An isoleucine near the start of the target chain sits amid the binder's aromatic side chains, which reach it from two helices. The target is a FAM69 protein-kinase domain-containing protein, and the binder is a helical minibinder of 65 residues.

Target sequence: MNLICLSLVKLLFYLAHSPLGSIVLLDFQPRQFVMVDGNLKVTDMDDASTEELSCKEDKDCTLDFPTKSFPLKCSALGKCEGINEKKNLFNAYRYFFTYLLPHSAPPALRPFLSDILNATGDLRYGINETLKAFEKVLHLYKSGLYLQKRPLLLKDYISLKGFRTVEGEDYKCWPSYSHLGCLLSVHGAEEAAAICNSQAQCQSFIITQQRTWTGRPLASFQSSLTDLIPDANAVVYIKRSASSGKRL

Starting binder: SKMTLKELKEAFEELAKEYEDDNDKAILKIFSALDWYIEFQDPTEEEIEEAYSLFFKAVDKVISR

Co-folded model of the target and the binder:
Amino acid sequence: MNLICLSLVKLLFYLAHSPLGSIVLLDFQPRQFVMVDGNLKVTDMDDASTEELSCKEDKDCTLDFPTKSFPLKCSALGKCEGINEKKNLFNAYRYFFTYLLPHSAPPALRPFLSDILNATGDLRYGINETLKAFEKVLHLYKSGLYLQKRPLLLKDYISLKGFRTVEGEDYKCWPSYSHLGCLLSVHGAEEAAAICNSQAQCQSFIITQQRTWTGRPLASFQSSLTDLIPDANAVVYIKRSASSGKRL
Amino acid sequence: SKMTLKELKEAFEELAKEYEDDNDKAILKIFSALDWYIEFQDPTEEEIEEAYSLFFKAVDKVISR
């Protein structure tokens, strides 16, 4: 789950509802952003504007991008409805959502992320609907409610509490937090067991007290059993077929 | 030991090259390296800000290639 995309949606929400009026970022490029205390900020507000496009009819409110155009409505007040927030939102879609959303969640959550991508890419959502949709996905992700009832897979694993393995290069998986191996965010050991069962190379996994910004544990998946190291905050899980029982 | 900001920048460049034919995967891997650095290398506030700066520049470069 992507902190940058959520932080960006929160920033665009605040810009759309600013006391100065709806703010548009005229030079929307990735290099214009910085993260300060988990809050996305813009480095140079010289390219921000509160000017809203005046109109007499809806055809005056065509929002154009290099690849796509969007007809917006002319309000009774002679302003293009939501043009500033929708301009920002489509730029967030094309520079961030398309790259960062599709691969960052469990398969069960991918339909919800696809709905956000389609709705923002078509500008069927404004910023309020987009933020609500992100918050829903984050709730499902943190709570584990996306997990279906399934067999108890951990019974097919030996658990070694108080141990970890020697770190090293191992098989890669997608997406992974580790350049050198397979390190994935999981809700718990049952989800990690399901992942290990689905990966032909996987023989064991380690769960520690490490947590991502969402509070979810990380699981390190391994193709072989390496030497065990005492670690009071870790558990090694080994496929019973891989163990043959002789290491215990 | 603790990864330096120079090593982080080099990791971003290596990931961009490793996945030169897949921008989506390159950006996802670069983001994963940033996330790992911020959460597990105990960086100072100044180091966190620079790490995000390096990330946004790396993403911009990948998108524009």

That isoleucine is target Ile4. Binder helix 3 runs past it toward target Pro30 and Arg31, while helix 2 lies against target Tyr99 and a loop carrying Trp174 and Tyr177. All structures here are predicted, and each effect is computed from the modelled interface rather than measured.

The first mutant carries p.Phe56Tyr, and its predicted effect is negative relative to the starting binder. Phe56, on helix 3, nestles among target Ile4, Pro30, Phe33, Val34, Leu40 and Phe96. With tyrosine, the binder cannot be placed reliably, probably because this greasy pocket offers the added hydroxyl neither room nor a partner.

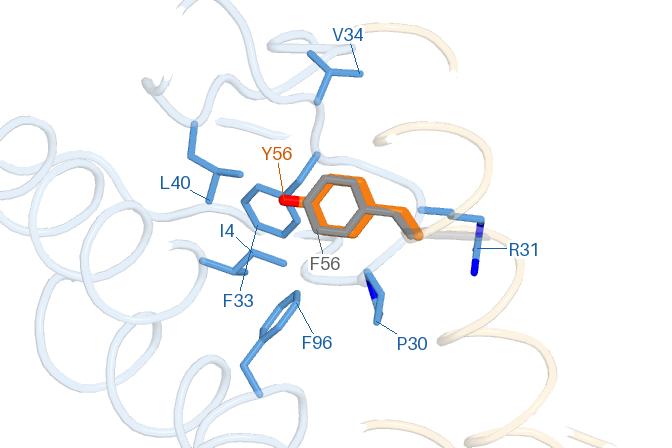
The p.Phe56Tyr mutant laid onto the earlier pose, with the old side chain gray, the new one orange, and target residues including Ile4, Phe33 and Phe96 blue. Here and below, any dashes link polar atoms that lie close in one sampled model; a bond that most other predictions lack is treated as absent in the text.

With p.Asp60Thr, the predicted effect is neutral, so aspartate stays. On helix 3, Asp60 touches target Pro30 and forms a salt bridge with Arg31. Threonine still rests against Arg31 and hydrogen-bonds to its backbone, which may make up for the lost charge pair.

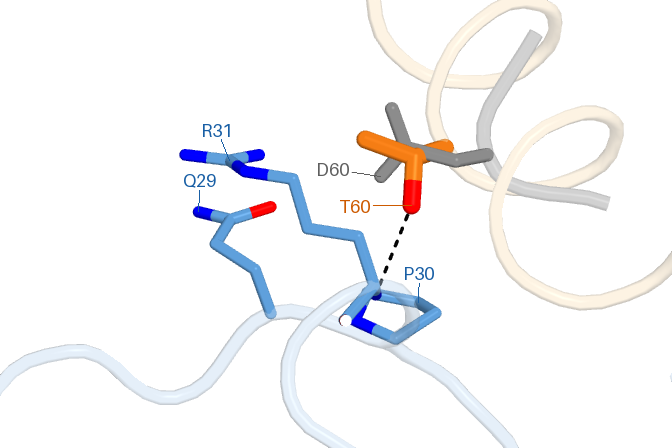
The p.Asp60Thr swap beside target Gln29, Pro30 and Arg31.

The swap p.Phe31Thr has a neutral predicted effect and is set aside. From helix 2, Phe31 reaches target Asn2, Ile4 and Leu100, whereas the smaller threonine reaches only Leu100. The contacts do not explain why this loss is tolerated.

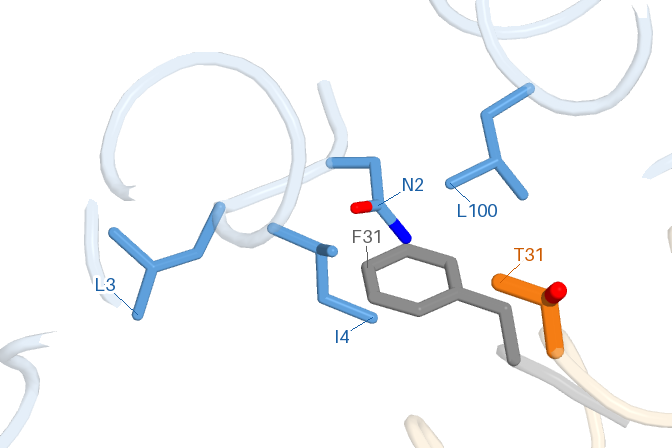
Target Asn2, Ile4 and Leu100 around p.Phe31Thr.

For p.Asp35Gln, the predicted effect is positive, and this mutant becomes the best design so far. Asp35, on helix 2, lies against target Tyr177. Glutamine keeps that contact and adds a hydrogen bond to the tyrosine. A longer, uncharged amide plausibly suits an aromatic neighbour better than a short carboxylate does.

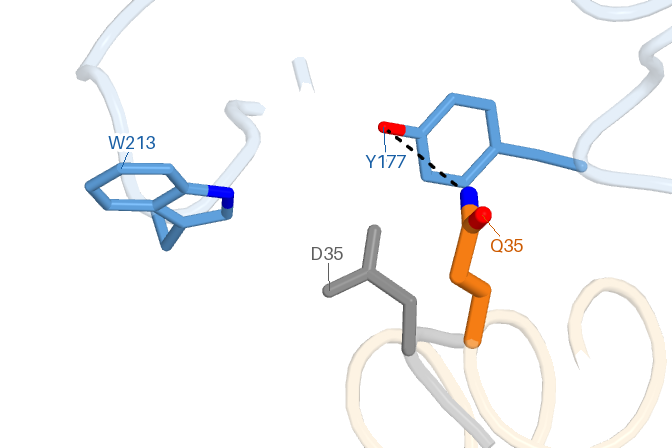
The p.Asp35Gln swap with target Tyr177 and Trp213.

Next comes p.Tyr52Ile, whose predicted effect is strongly negative. Tyr52 on helix 3 covers target Ile4 and Met35, and the mutant yields no dependable model of the complex. Isoleucine is hydrophobic too, so what is missing is probably the ring's reach and flat face.

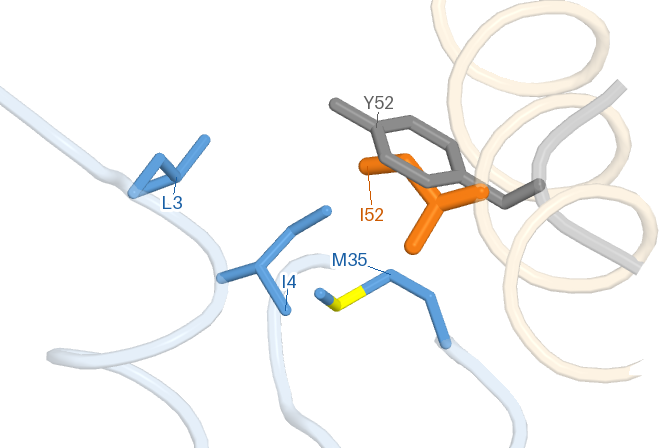
Target Leu3, Ile4 and Met35 near p.Tyr52Ile.

The mutant p.Ser64Asn shows a positive predicted effect, and Asn64 is carried forward with Gln35. Serine, near the end of helix 3, has no steady partner, but the longer asparagine hydrogen-bonds to target Gln29. Binder Glu49 also gains contact with target Val36, and binder Asp60 gains a hydrogen bond to the backbone of target Arg31. The new anchor may help seat the whole helix.

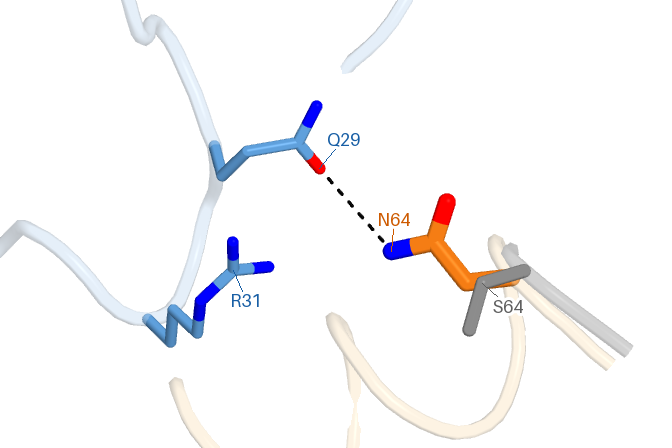
The p.Ser64Asn swap with target Gln29 and Arg31.

Reversing a charge with p.Glu45Lys gives a neutral predicted effect. Glu45 on helix 3 sits close to target Asp37, a like charge. Lysine forms a salt bridge there, and binder Glu49 gains a hydrogen bond to the Asp37 backbone. Water may screen these charges enough to blunt the apparent gain, and glutamate stays.

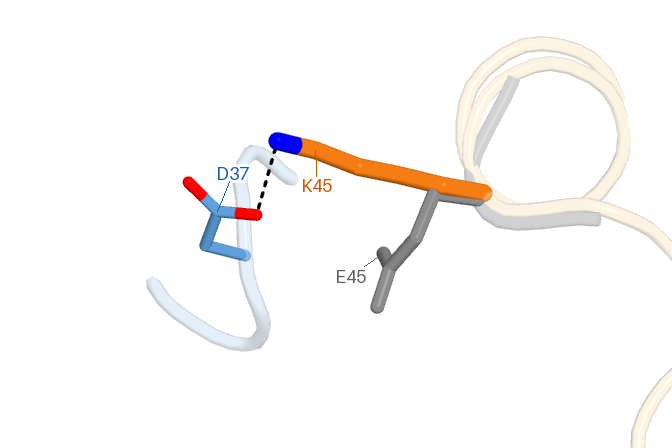
Target Asp37 beside p.Glu45Lys.

The predicted effect of p.Ser32Thr is neutral, and serine is retained. In the best design so far, Ser32 on helix 2 only grazes target Trp174 and Ser176, and threonine grazes Ser176 alone. So light a contact seems to leave little for an extra methyl group to change.

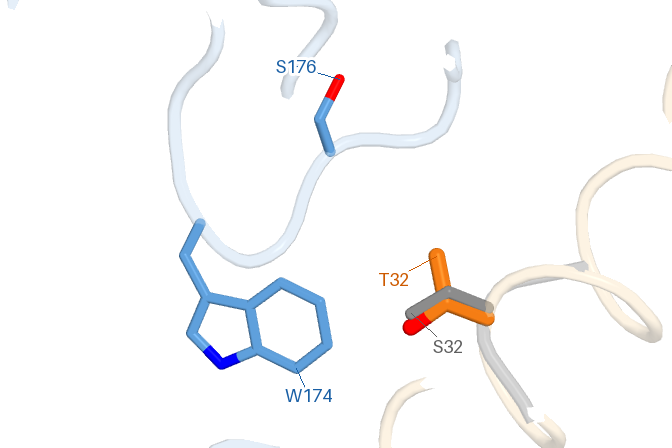
The p.Ser32Thr swap near target Trp174 and Ser176.

With p.Asp24Lys, the predicted effect is positive, and Lys24 joins Gln35 and Asn64 in the best design so far. Both side chains lean on target Tyr99 from helix 2. Elsewhere, binder Phe31 gains target His103 and binder Ser32 settles against target Trp174, while binder Trp36 leaves target Tyr177. The benefit may come from a small shift of the helix, since lysine finds no new partner itself.

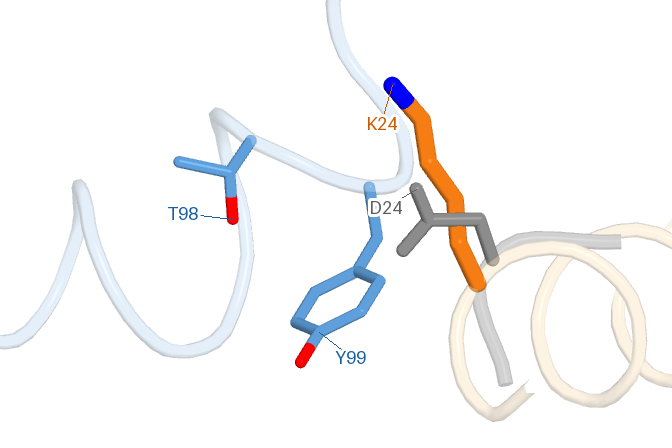
Target Thr98 and Tyr99 with p.Asp24Lys.

The swap p.Asp60Leu has a strongly negative predicted effect. Asp60 now holds target Arg31 by both a salt bridge and a backbone hydrogen bond. Leucine's side chain can make neither, and no trustworthy binding arrangement emerges. Since threonine is tolerated in the starting binder, the likely requirement is a polar group, not necessarily a charged one.

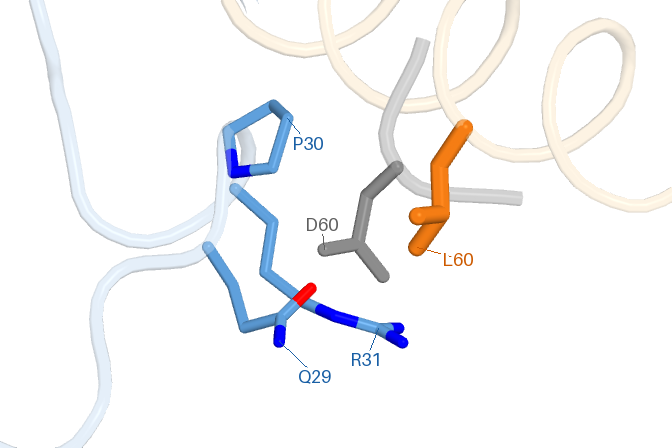
The p.Asp60Leu swap beside target Gln29, Pro30 and Arg31.

For p.Ile27Val, the predicted effect is neutral, so isoleucine stays. Either residue meets target Tyr99 from helix 2, although binder Phe31 loses target His103 in the mutant. The shorter branched side chain apparently covers the tyrosine well enough.

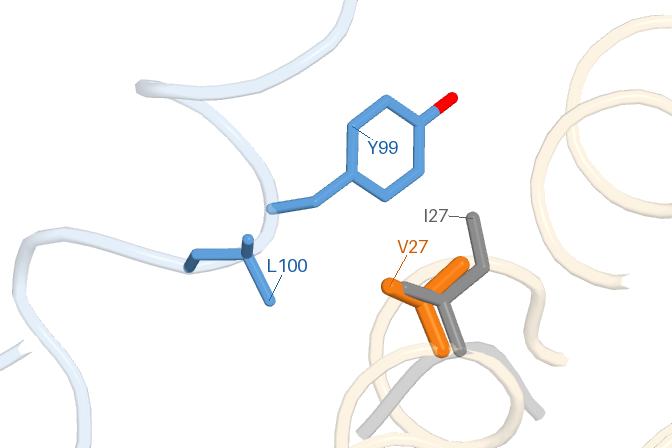
Target Tyr99 and Leu100 near p.Ile27Val.

Made this time in the best design so far, p.Phe56Tyr has a strongly negative predicted effect. Phenylalanine still sits among target Ile4, Phe33, Val34, Leu40 and Phe96, and tyrosine again leaves the binder's placement uncertain. The gains elsewhere do not seem to offset a hydroxyl in this nonpolar pocket.

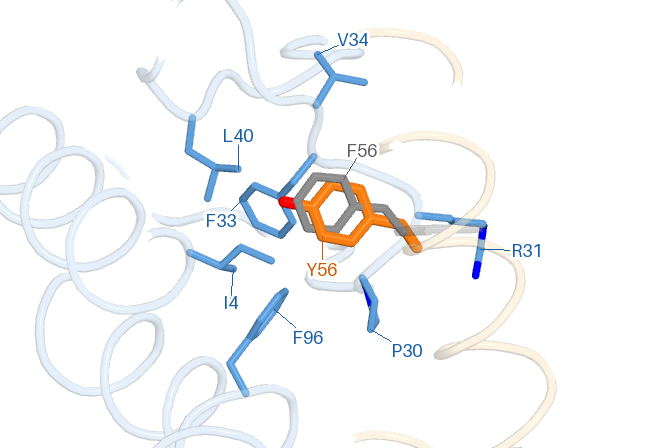
The p.Phe56Tyr swap among target Ile4, Phe33, Val34, Leu40 and Phe96.

The mutant p.Lys29Ala gives a negative predicted effect. Lys29 on helix 2 lies against target Trp174. Alanine still touches it, but binder Ser32 loses its packing there. Lysine's long chain and positive charge both suit an indole ring, and a methyl group is probably a poor substitute.

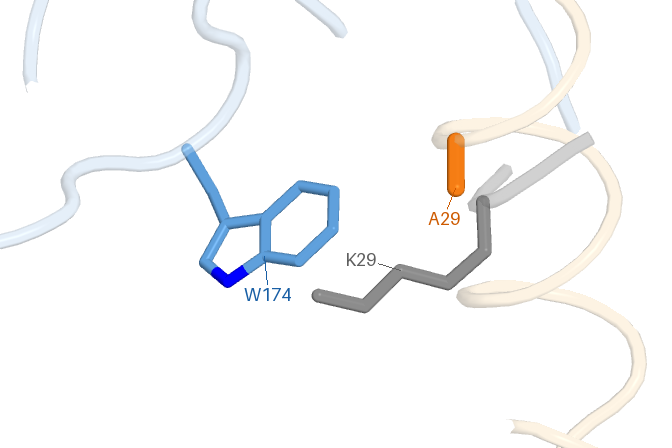
Target Trp174 beside p.Lys29Ala.

For p.Asn64Asp, the predicted effect is negative. The hydrogen bond to target Gln29 disappears, aspartate merely brushes target Arg31, and binder Asp60 loses its bond to the Arg31 backbone. As the two side chains are nearly the same size, the cause is likely the lost amide donor or the added charge near Asp60.

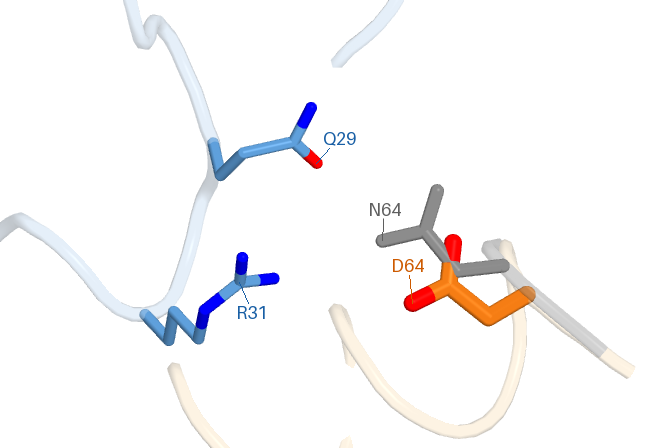
The p.Asn64Asp swap with target Gln29 and Arg31.

The predicted effect of p.Leu34Tyr is strongly negative. Leu34 on helix 2 makes only glancing contact with target Ile4, yet the mutant has no convincing docked structure. That contact hardly explains the result, though a bulky ring might crowd the interface or the binder's own core.

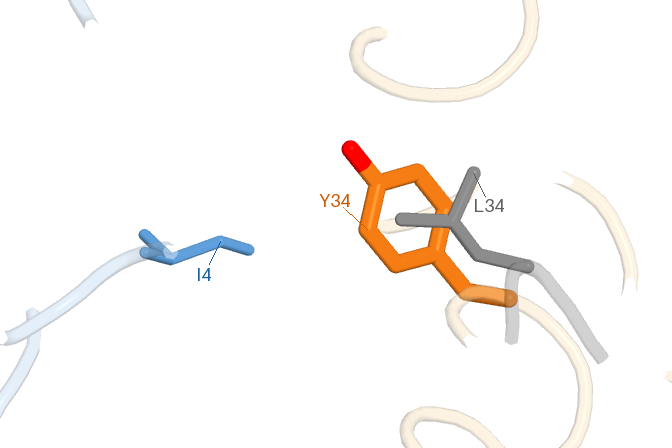
Target Ile4 near p.Leu34Tyr.

With p.Glu39Ala, the predicted effect is negative. From helix 2, Glu39 skims target Tyr177 and the loop from Gln210 to Trp213, whereas alanine makes no lasting contact. Light contacts may add up here, perhaps helped by attraction to target Arg211.

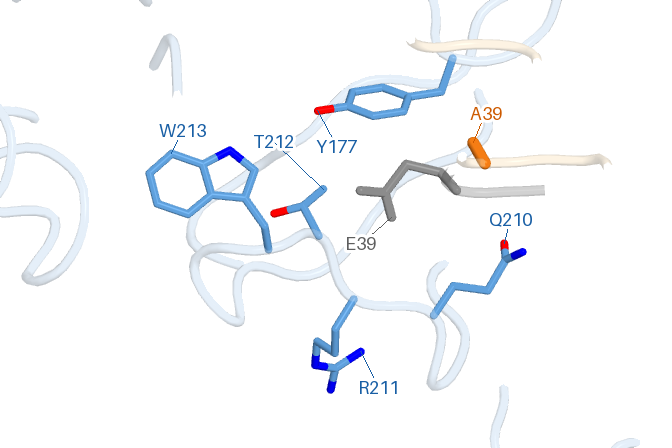
The p.Glu39Ala swap with target Tyr177, Gln210, Arg211 and Trp213.

The best design overall combines p.Asp24Lys, p.Asp35Gln and p.Ser64Asn. Their joint predicted effect is strongly positive relative to the start, and the interface is modelled with confidence.

Final binder: SKMTLKELKEAFEELAKEYEDDNKKAILKIFSALQWYIEFQDPTEEEIEEAYSLFFKAVDKVINR

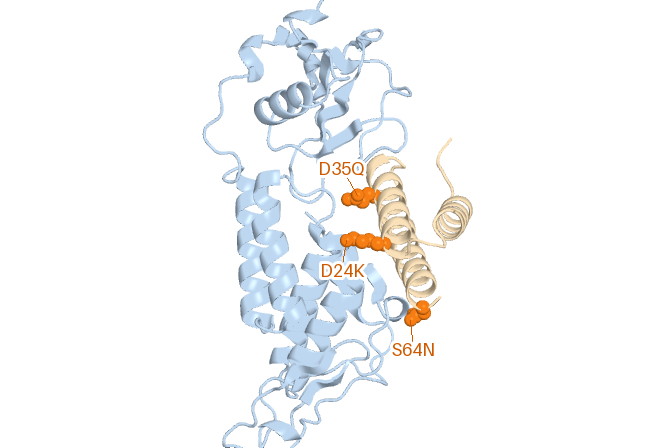
The whole final complex, with the target pale blue, the binder pale orange, and the changed side chains Lys24, Gln35 and Asn64 as orange spheres.

Against this target, the predictions favor an aromatic core on binder helix 3: phenylalanine at 56 for the pocket beside target Ile4, and tyrosine at 52 over Ile4 and Met35. Farther along, they favor polar side chains, with aspartate or threonine at 60 for target Arg31 and a neutral amide at 64 for target Gln29.

On helix 2, they favor long side chains against the target's aromatic rings: lysine at 24 for Tyr99, lysine at 29 for Trp174, and glutamine at 35 for Tyr177, although the final model keeps only the glutamine's packing and not its hydrogen bond. Binder positions 27, 31, 32 and 45 tolerate the swaps tried. The changes predicted to weaken binding are a hydroxyl on the ring at 56, loss of the ring at 52, a nonpolar residue at 60, an acid at 64, a bulky ring at 34, and trimming 29 or 39 to alanine.